A site that mixes aromatic rings, exposed backbone and charged side chains poses a problem of balance: a binder has to cover the oily surface without stranding polar groups away from water. Here the site belonged to CD209 antigen-like protein E from Notothenioidei, and the binder was a nanobody. Every structure and outcome described here was computed, and none was measured.

The target sequence, possibly a single domain of the protein: MFGSSCYFFSTQRRSWDDGRRDCEKRGADLVIIDSRQEQAFLTGFSPAAWVGMTDREREGTWVWVDGTPVNRQSLLWAPGQPDDSLGGEDCGDLRTMTQFLGLNDVNCIVRLQWICEKSLTEL

The starting nanobody: QVQLQESGGGLVQAGSSLRLACAATGSDSNIRLFGWYRQAPGKQRGMVAIINSNGLTLYADSVKGRFTISRDNAKNTVYLQMNSLKPEDTATYYCHAAALSRGEEFIEAADYWGQGTQVTVSS

In silico complex, binder last:
Amino acid sequence: MFGSSCYFFSTQRRSWDDGRRDCEKRGADLVIIDSRQEQAFLTGFSPAAWVGMTDREREGTWVWVDGTPVNRQSLLWAPGQPDDSLGGEDCGDLRTMTQFLGLNDVNCIVRLQWICEKSLTEL
Amino acid sequence: QVQLQESGGGLVQAGSSLRLACAATGSDSNIRLFGWYRQAPGKQRGMVAIINSNGLTLYADSVKGRFTISRDNAKNTVYLQMNSLKPEDTATYYCHAAALSRGEEFIEAADYWGQGTQVTVSS
Repeated sequence: MFGSSCYFFSTQRRSWDDGRRDCEKRGADLVIIDSRQEQAFLTGFSPAAWVGMTDREREGTWVWVDGTPVNRQSLLWAPGQPDDSLGGEDCGDLRTMTQFLGLNDVNCIVRLQWICEKSLTEL
Repeated sequence: QVQLQESGGGLVQAGSSLRLACAATGSDSNIRLFGWYRQAPGKQRGMVAIINSNGLTLYADSVKGRFTISRDNAKNTVYLQMNSLKPEDTATYYCHAAALSRGEEFIEAADYWGQGTQVTVSS
């Protein structure tokens, strides 16, 4: 149940930071996925899209863009993800390929589409 | 507008099977997500199973391996095959649909609910 939010799906591909900046220009931020229902709704709009999570502040500690911790067990991750072992900055994306479906971590500089979210009450 | 009509509920003995169906009518919208939820007296409504338009399925732990959700996109219909029914499965079962609402920049989810169908499993 997620009817109090609205979403923007980009057609361009940018880094995580550039995607986040675009969301901010639109009065939004990168999407925070609160439930498996919300994840299922968002999955499939693009092959890969940035969401609002990262472990850049502390490696292996994933947080949403609002600073709240990511509850790994409440969501669906792609097989073997997240991969905590890669040096450098990682950010979260949502994948829809048949063998690689779910949340995934990848270097934040990779250019992907992105999903912005804002509350309907702030429209 | 979308209207949801459930069918297939009834009174059965433990160990039996039932198949629920939910048809979406009056729809010219893309139904992104179908779900089955259930509510027993004195309990909160809980998710049973969901399926998105790409075929991603999620189940409550209590029904995993016994229930199967499926959809027929041509008929705009979602099904719940319920096998090995237990008295604990007794509830009103509700169909849910999340559809895309029209927007130029941001997309909203529009939620629709059926009236519910009773499933009663006797020992």

Numbering runs sequentially along each chain, following no antibody scheme. In the starting model, the binder's CDR1 and CDR2 loops lay against the target helix around A40 and F41, while CDR3 ran along the target strand around Y7. Each trial mutated the best design so far, called the reference.

Trial 1 changed L to K at position 33 and F to Y at position 106, and came out far behind in the prediction. Binder L33 had touched target A40, while binder F106 filled a pocket lined by target C6, Y7, F8, R26, A28 and K118. The variant could not be placed reliably. Burying a charge or a hydroxyl may have been costly, but neither mutation was tested alone.

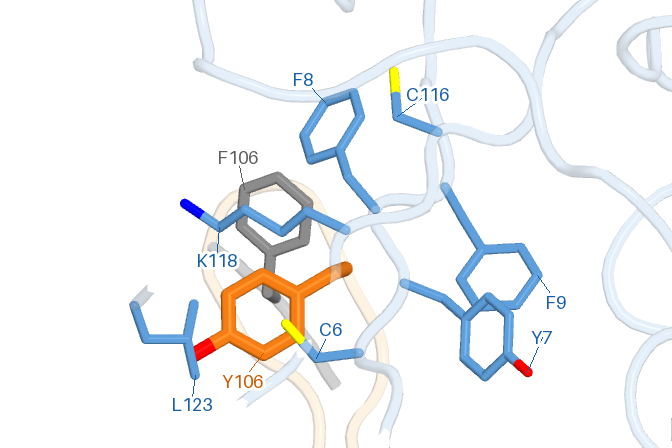
F to Y at position 106, overlaid on the earlier pose near target C6, F8 and K118, with the old side chain gray, the new one orange and target residues blue. Each close-up shows one of several predicted models, with close polar atoms joined by dashes; the text goes by what most predictions agree on, which may be fewer bonds.

In trial 2, R to S at position 32 with N to G at position 54 was predicted to be harmful. Binder R32 had hydrogen-bonded to the backbone of target F41 and T43 and leaned on F41 and F45. Serine, much shorter, merely touched F41, which may explain the setback. Binder N54 had only grazed the target.

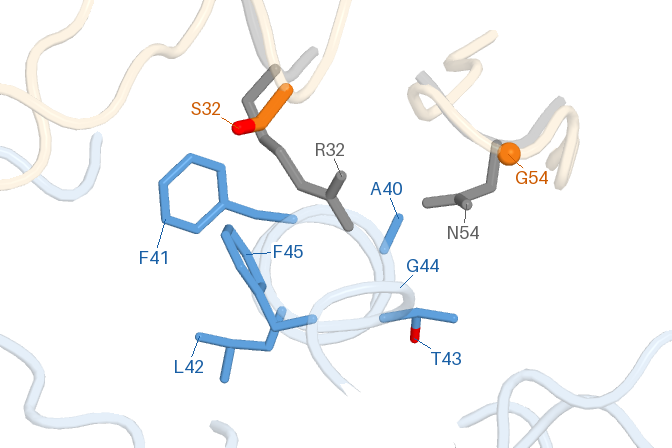
R to S at position 32 and N to G at position 54, near target F41, T43 and F45.

Trial 3 paired L to D at position 58 with E to L at position 108. It came out ahead in the prediction and became the reference. Binder D58 formed a salt bridge with target R36, where leucine had only rested against it. Binder L108 kept the contact with target L120 and added C6. Either match, acid to base or oily to oily, could have contributed.

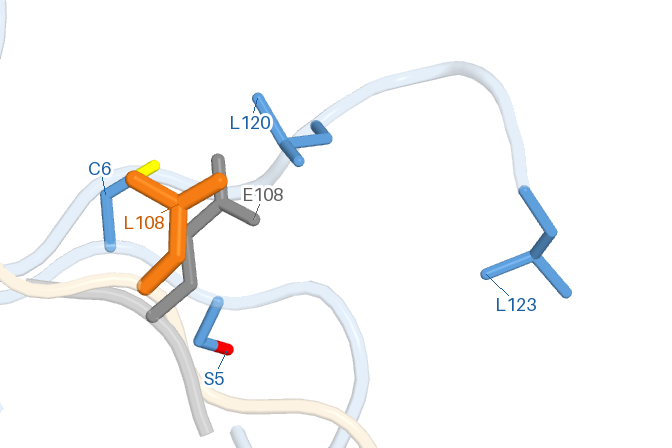
E to L at position 108, beside target C6 and L120.

Trial 4 combined D to T at position 58, R to L at position 102, F to Y at position 106 and A to I at position 109. The set was predicted to be very harmful, and gave no trustworthy pose. It removed the acid facing target R36 and repeated the tyrosine of trial 1, making both suspects.

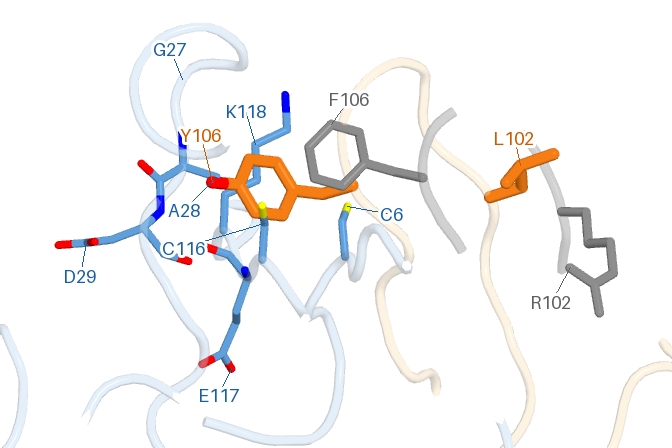
F to Y at position 106 and R to L at position 102, overlaid on the earlier pose near target C6, A28 and K118.

With R to N at position 32, L to A at position 100 and A to P at position 109, trial 5 came out ahead in the prediction, and all were carried forward. Binder N32 and A100 touched less of the target than their predecessors, but P109 reached target F2 and Y7 as well as F41. Proline may have nestled among these rings while stiffening the loop. Evidently the hydrogen bonds of binder R32 were dispensable in this combination.

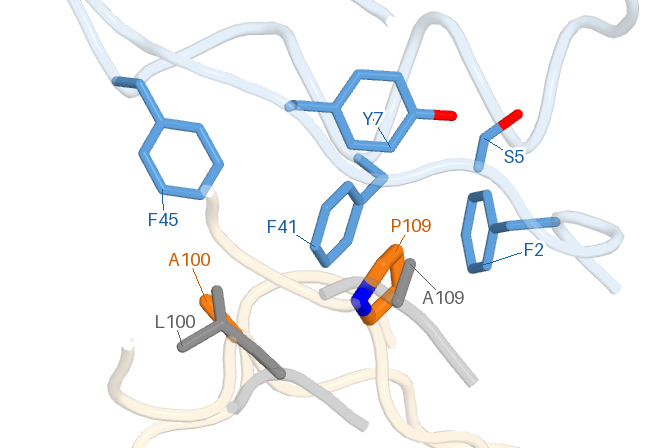
A to P at position 109 and L to A at position 100, among target F2, Y7, F41 and F45.

Trial 6 introduced D to I at position 28, N to H at position 54, A to I at position 99 and F to W at position 106. Together they were predicted to be helpful, giving a new reference. The larger ring of binder W106 kept the pocket contacts and added target C116, while binder H54 touched target G44 alongside T96. These seemed the likelier contributors, since binder I28 and I99 made little or no contact.

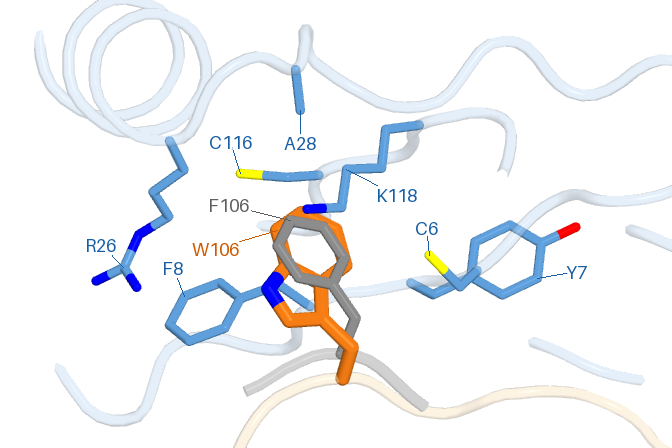
F to W at position 106, among target C6, F8, R26 and C116.

In trial 7, N to G at position 30 and D to Q at position 111 were predicted to be harmless but, bringing no gain, were not kept. Position 30 had no lasting contact either way. Binder Q111 stayed on target F2 but lost aspartate's hydrogen bond to the M1 backbone, suggesting that this bond mattered little.

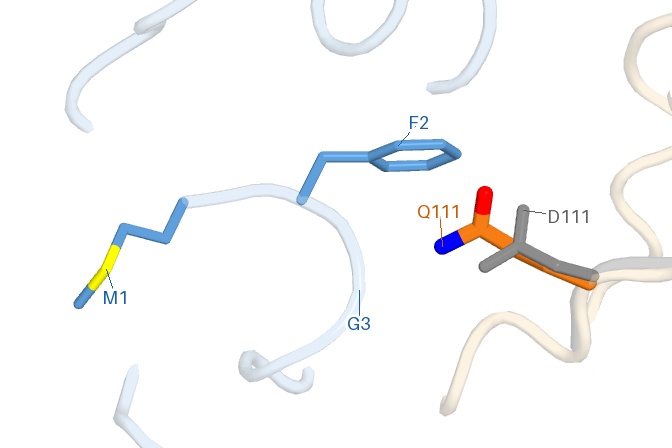
D to Q at position 111, beside target M1, F2 and G3.

Trial 8 changed N to I at position 32, N to T at position 52 and P to D at position 109, and fell far behind in the prediction. Although binder I32 gained target F45, T52 lost the hydrogen bonds to the backbone of target A40 and T43. Binder D109 lost target Y7 and set a charge against F2 and F41, probably a poor substitute for water around a carboxylate.

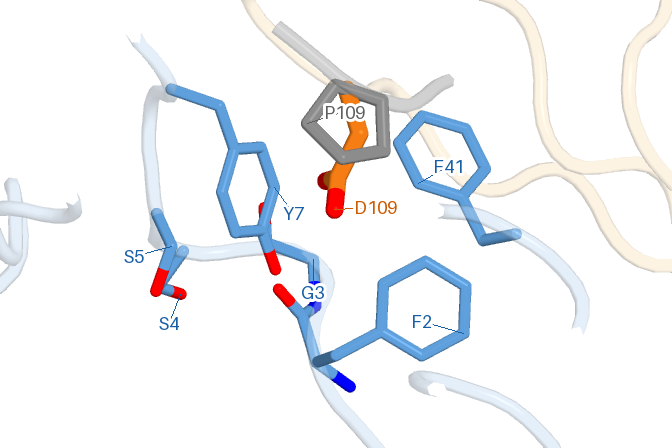
P to D at position 109, among target F2, Y7 and F41.

Trial 9 made L to G at position 33, N to Q at position 52, A to I at position 100 and L to F at position 108. The prediction put it behind. Glycine gave up leucine's contacts with target Q37, A40 and F41, and binder Q52 hydrogen-bonded to target A40 but no longer to T43. A looser hold on the helix was a plausible cause.

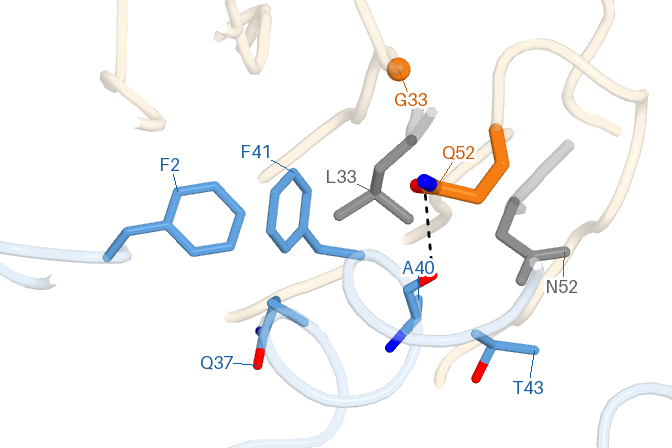
N to Q at position 52 and L to G at position 33, near target Q37, A40, F41 and T43.

E to G at position 105, W to F at position 106 and D to F at position 111 left trial 10 level in the prediction, so the reference stood. Binder G105 gave up the salt bridge to target R26, while binder F106 touched the same pocket residues as tryptophan. Binder F111 traded target M1 for G3. The bridge appeared expendable, unless another mutation compensated.

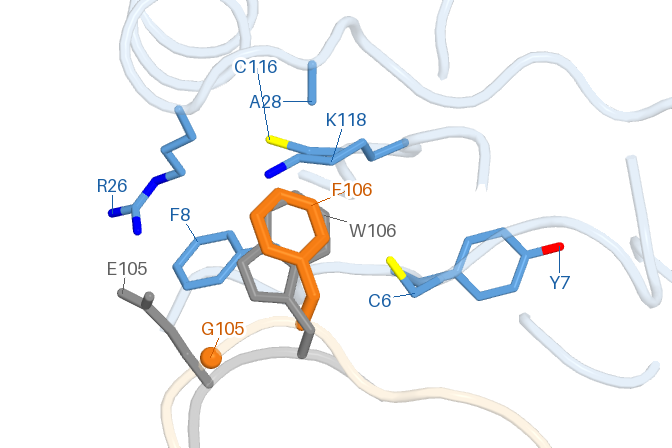
W to F at position 106 and E to G at position 105, near target F8, R26 and K118.

Trial 11 brought N to K at position 32, I to L at position 50, N to H at position 52 and D to E at position 58, a combination predicted to be harmful. Binder E58 preserved the bridge to target R36, and binder K32 gained a hydrogen bond to the target T43 backbone. However, binder L50 slipped off target Q37, and binder H52 lost asparagine's backbone bonds, again casting suspicion on position 52.

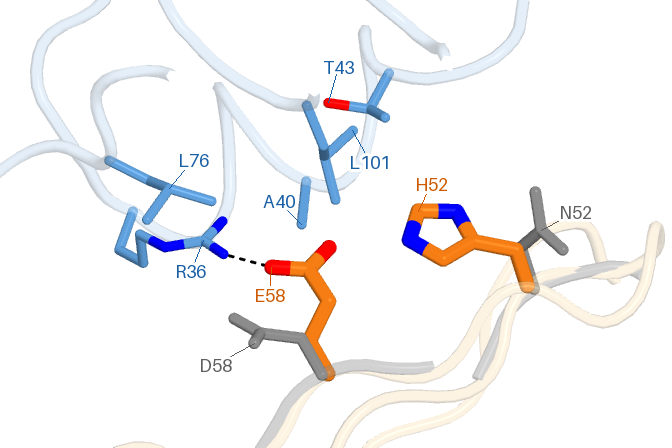
D to E at position 58 and N to H at position 52, with the old binder overlaid on the new pose, near target R36, A40 and T43.

Trial 12, with F to Y at position 34 and D to Q at position 111, came out about even in the prediction and was set aside. Neither ring at position 34 engaged the target steadily, and losing contacts with target M1 again seemed to cost little.

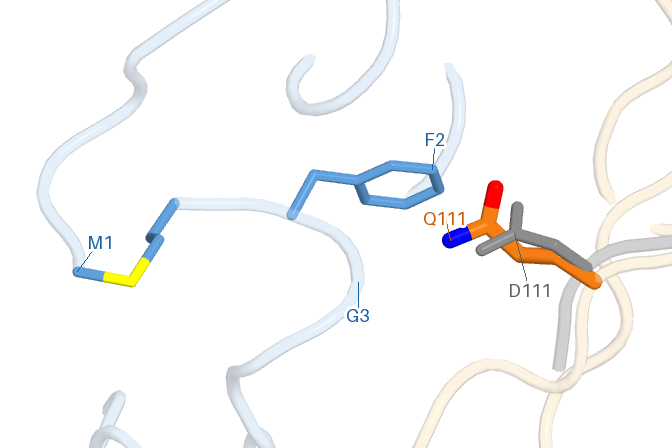
D to Q at position 111, with target M1, F2 and G3.

In trial 13, I to D at position 50, D to E at position 58 and L to T at position 108 were predicted to be harmless, leaving the reference unchanged. Binder D50 replaced a nonpolar contact with a hydrogen bond to target Q37, and binder E58 still paired with target R36. Binder T108 lost target L120 without an evident net penalty.

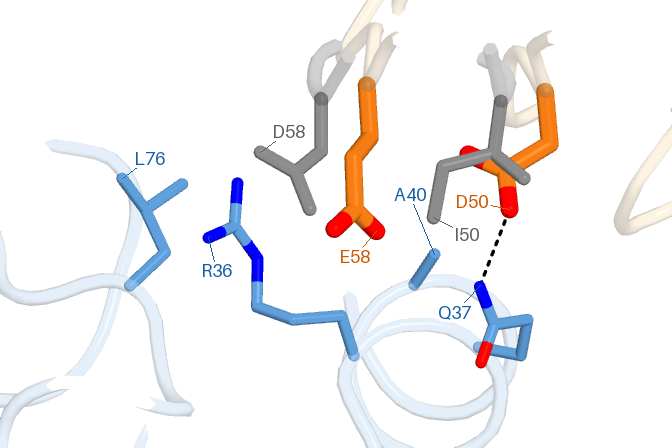
D to E at position 58 and I to D at position 50, near target R36 and Q37.

Trial 14 changed W to F at position 106, I to Y at position 107 and L to T at position 108. It drew level in the prediction and was not adopted. Contacts with target C116, F45 and L120 faded, but binder Y107 kept the backbone hydrogen bond to target Y7. Such main-chain pairing can survive a change of side chain.

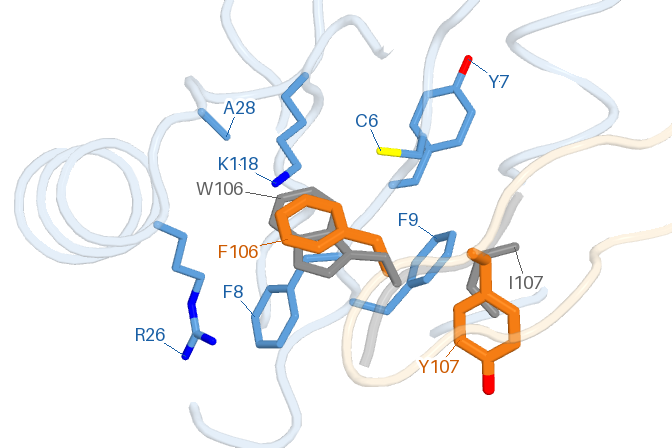
W to F at position 106 and I to Y at position 107, along target Y7, F8 and F9.

Trial 15 tested L to I at position 33, A to T at position 100 and P to I at position 109, and came out behind in the prediction. Binder I33 lost target Q37, and binder T100 exchanged target F45 for F41. Binder I109 retained proline's partners, so contacts would not explain any cost there, though lost rigidity might.

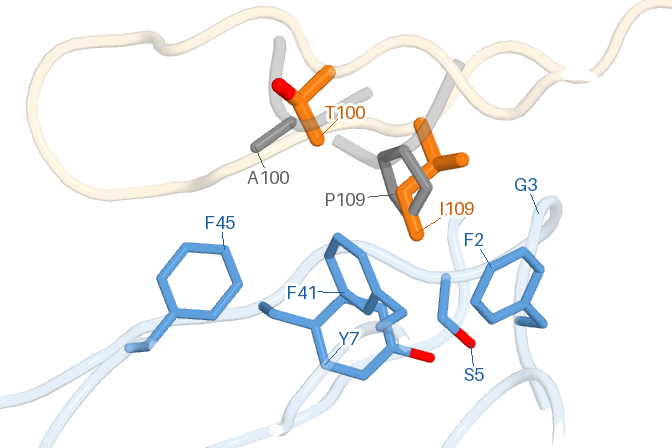
P to I at position 109 and A to T at position 100, among target F2, Y7, F41 and F45.

In trial 16, T to I at position 57 with D to Q at position 111 was predicted to be neutral, and the reference stayed. Position 57 made no stable contact before or after, and binder Q111 once more released target M1 while keeping F2.

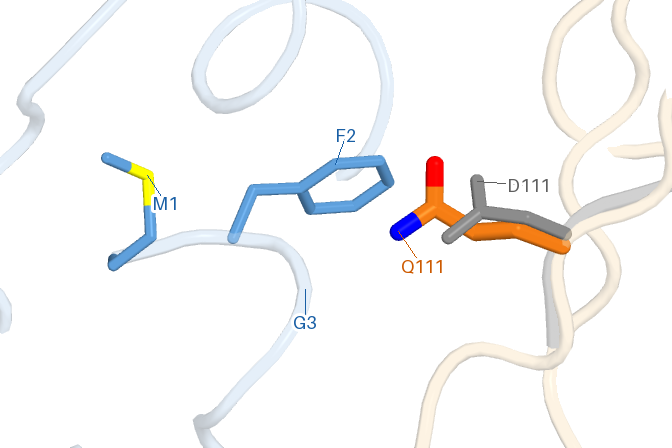
D to Q at position 111, next to target M1, F2 and G3.

The best design overall was that of trial 6, which also carried the mutations of trials 3 and 5 and came out far ahead of the start in the prediction.

Its sequence: QVQLQESGGGLVQAGSSLRLACAATGSISNINLFGWYRQAPGKQRGMVAIINSHGLTDYADSVKGRFTISRDNAKNTVYLQMNSLKPEDTATYYCHAAIASRGEEWILPADYWGQGTQVTVSS

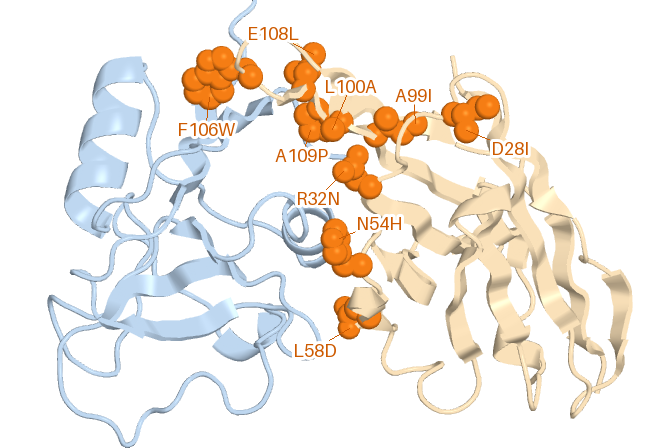
The whole final complex, with the target pale blue, the binder pale orange and side chains that differ from the start as orange spheres.

Because mutations always came in groups, the lessons for single positions remain inferences. In CDR3, the predictions favored tryptophan or phenylalanine at position 106 to fill the pocket, backbone pairing from position 107 to target Y7, and proline at position 109 among the target's aromatic rings. Along the target helix, they favored binder L33 for nonpolar contact, N52 for hydrogen bonds to the backbone, and an acid at position 58 facing target R36. Binder positions 105, 108 and 111 appeared more forgiving. The changes to avoid, judging by the designs that fell behind in the prediction, were tyrosine at position 106, a charge at position 109, and replacement of binder L33 or N52.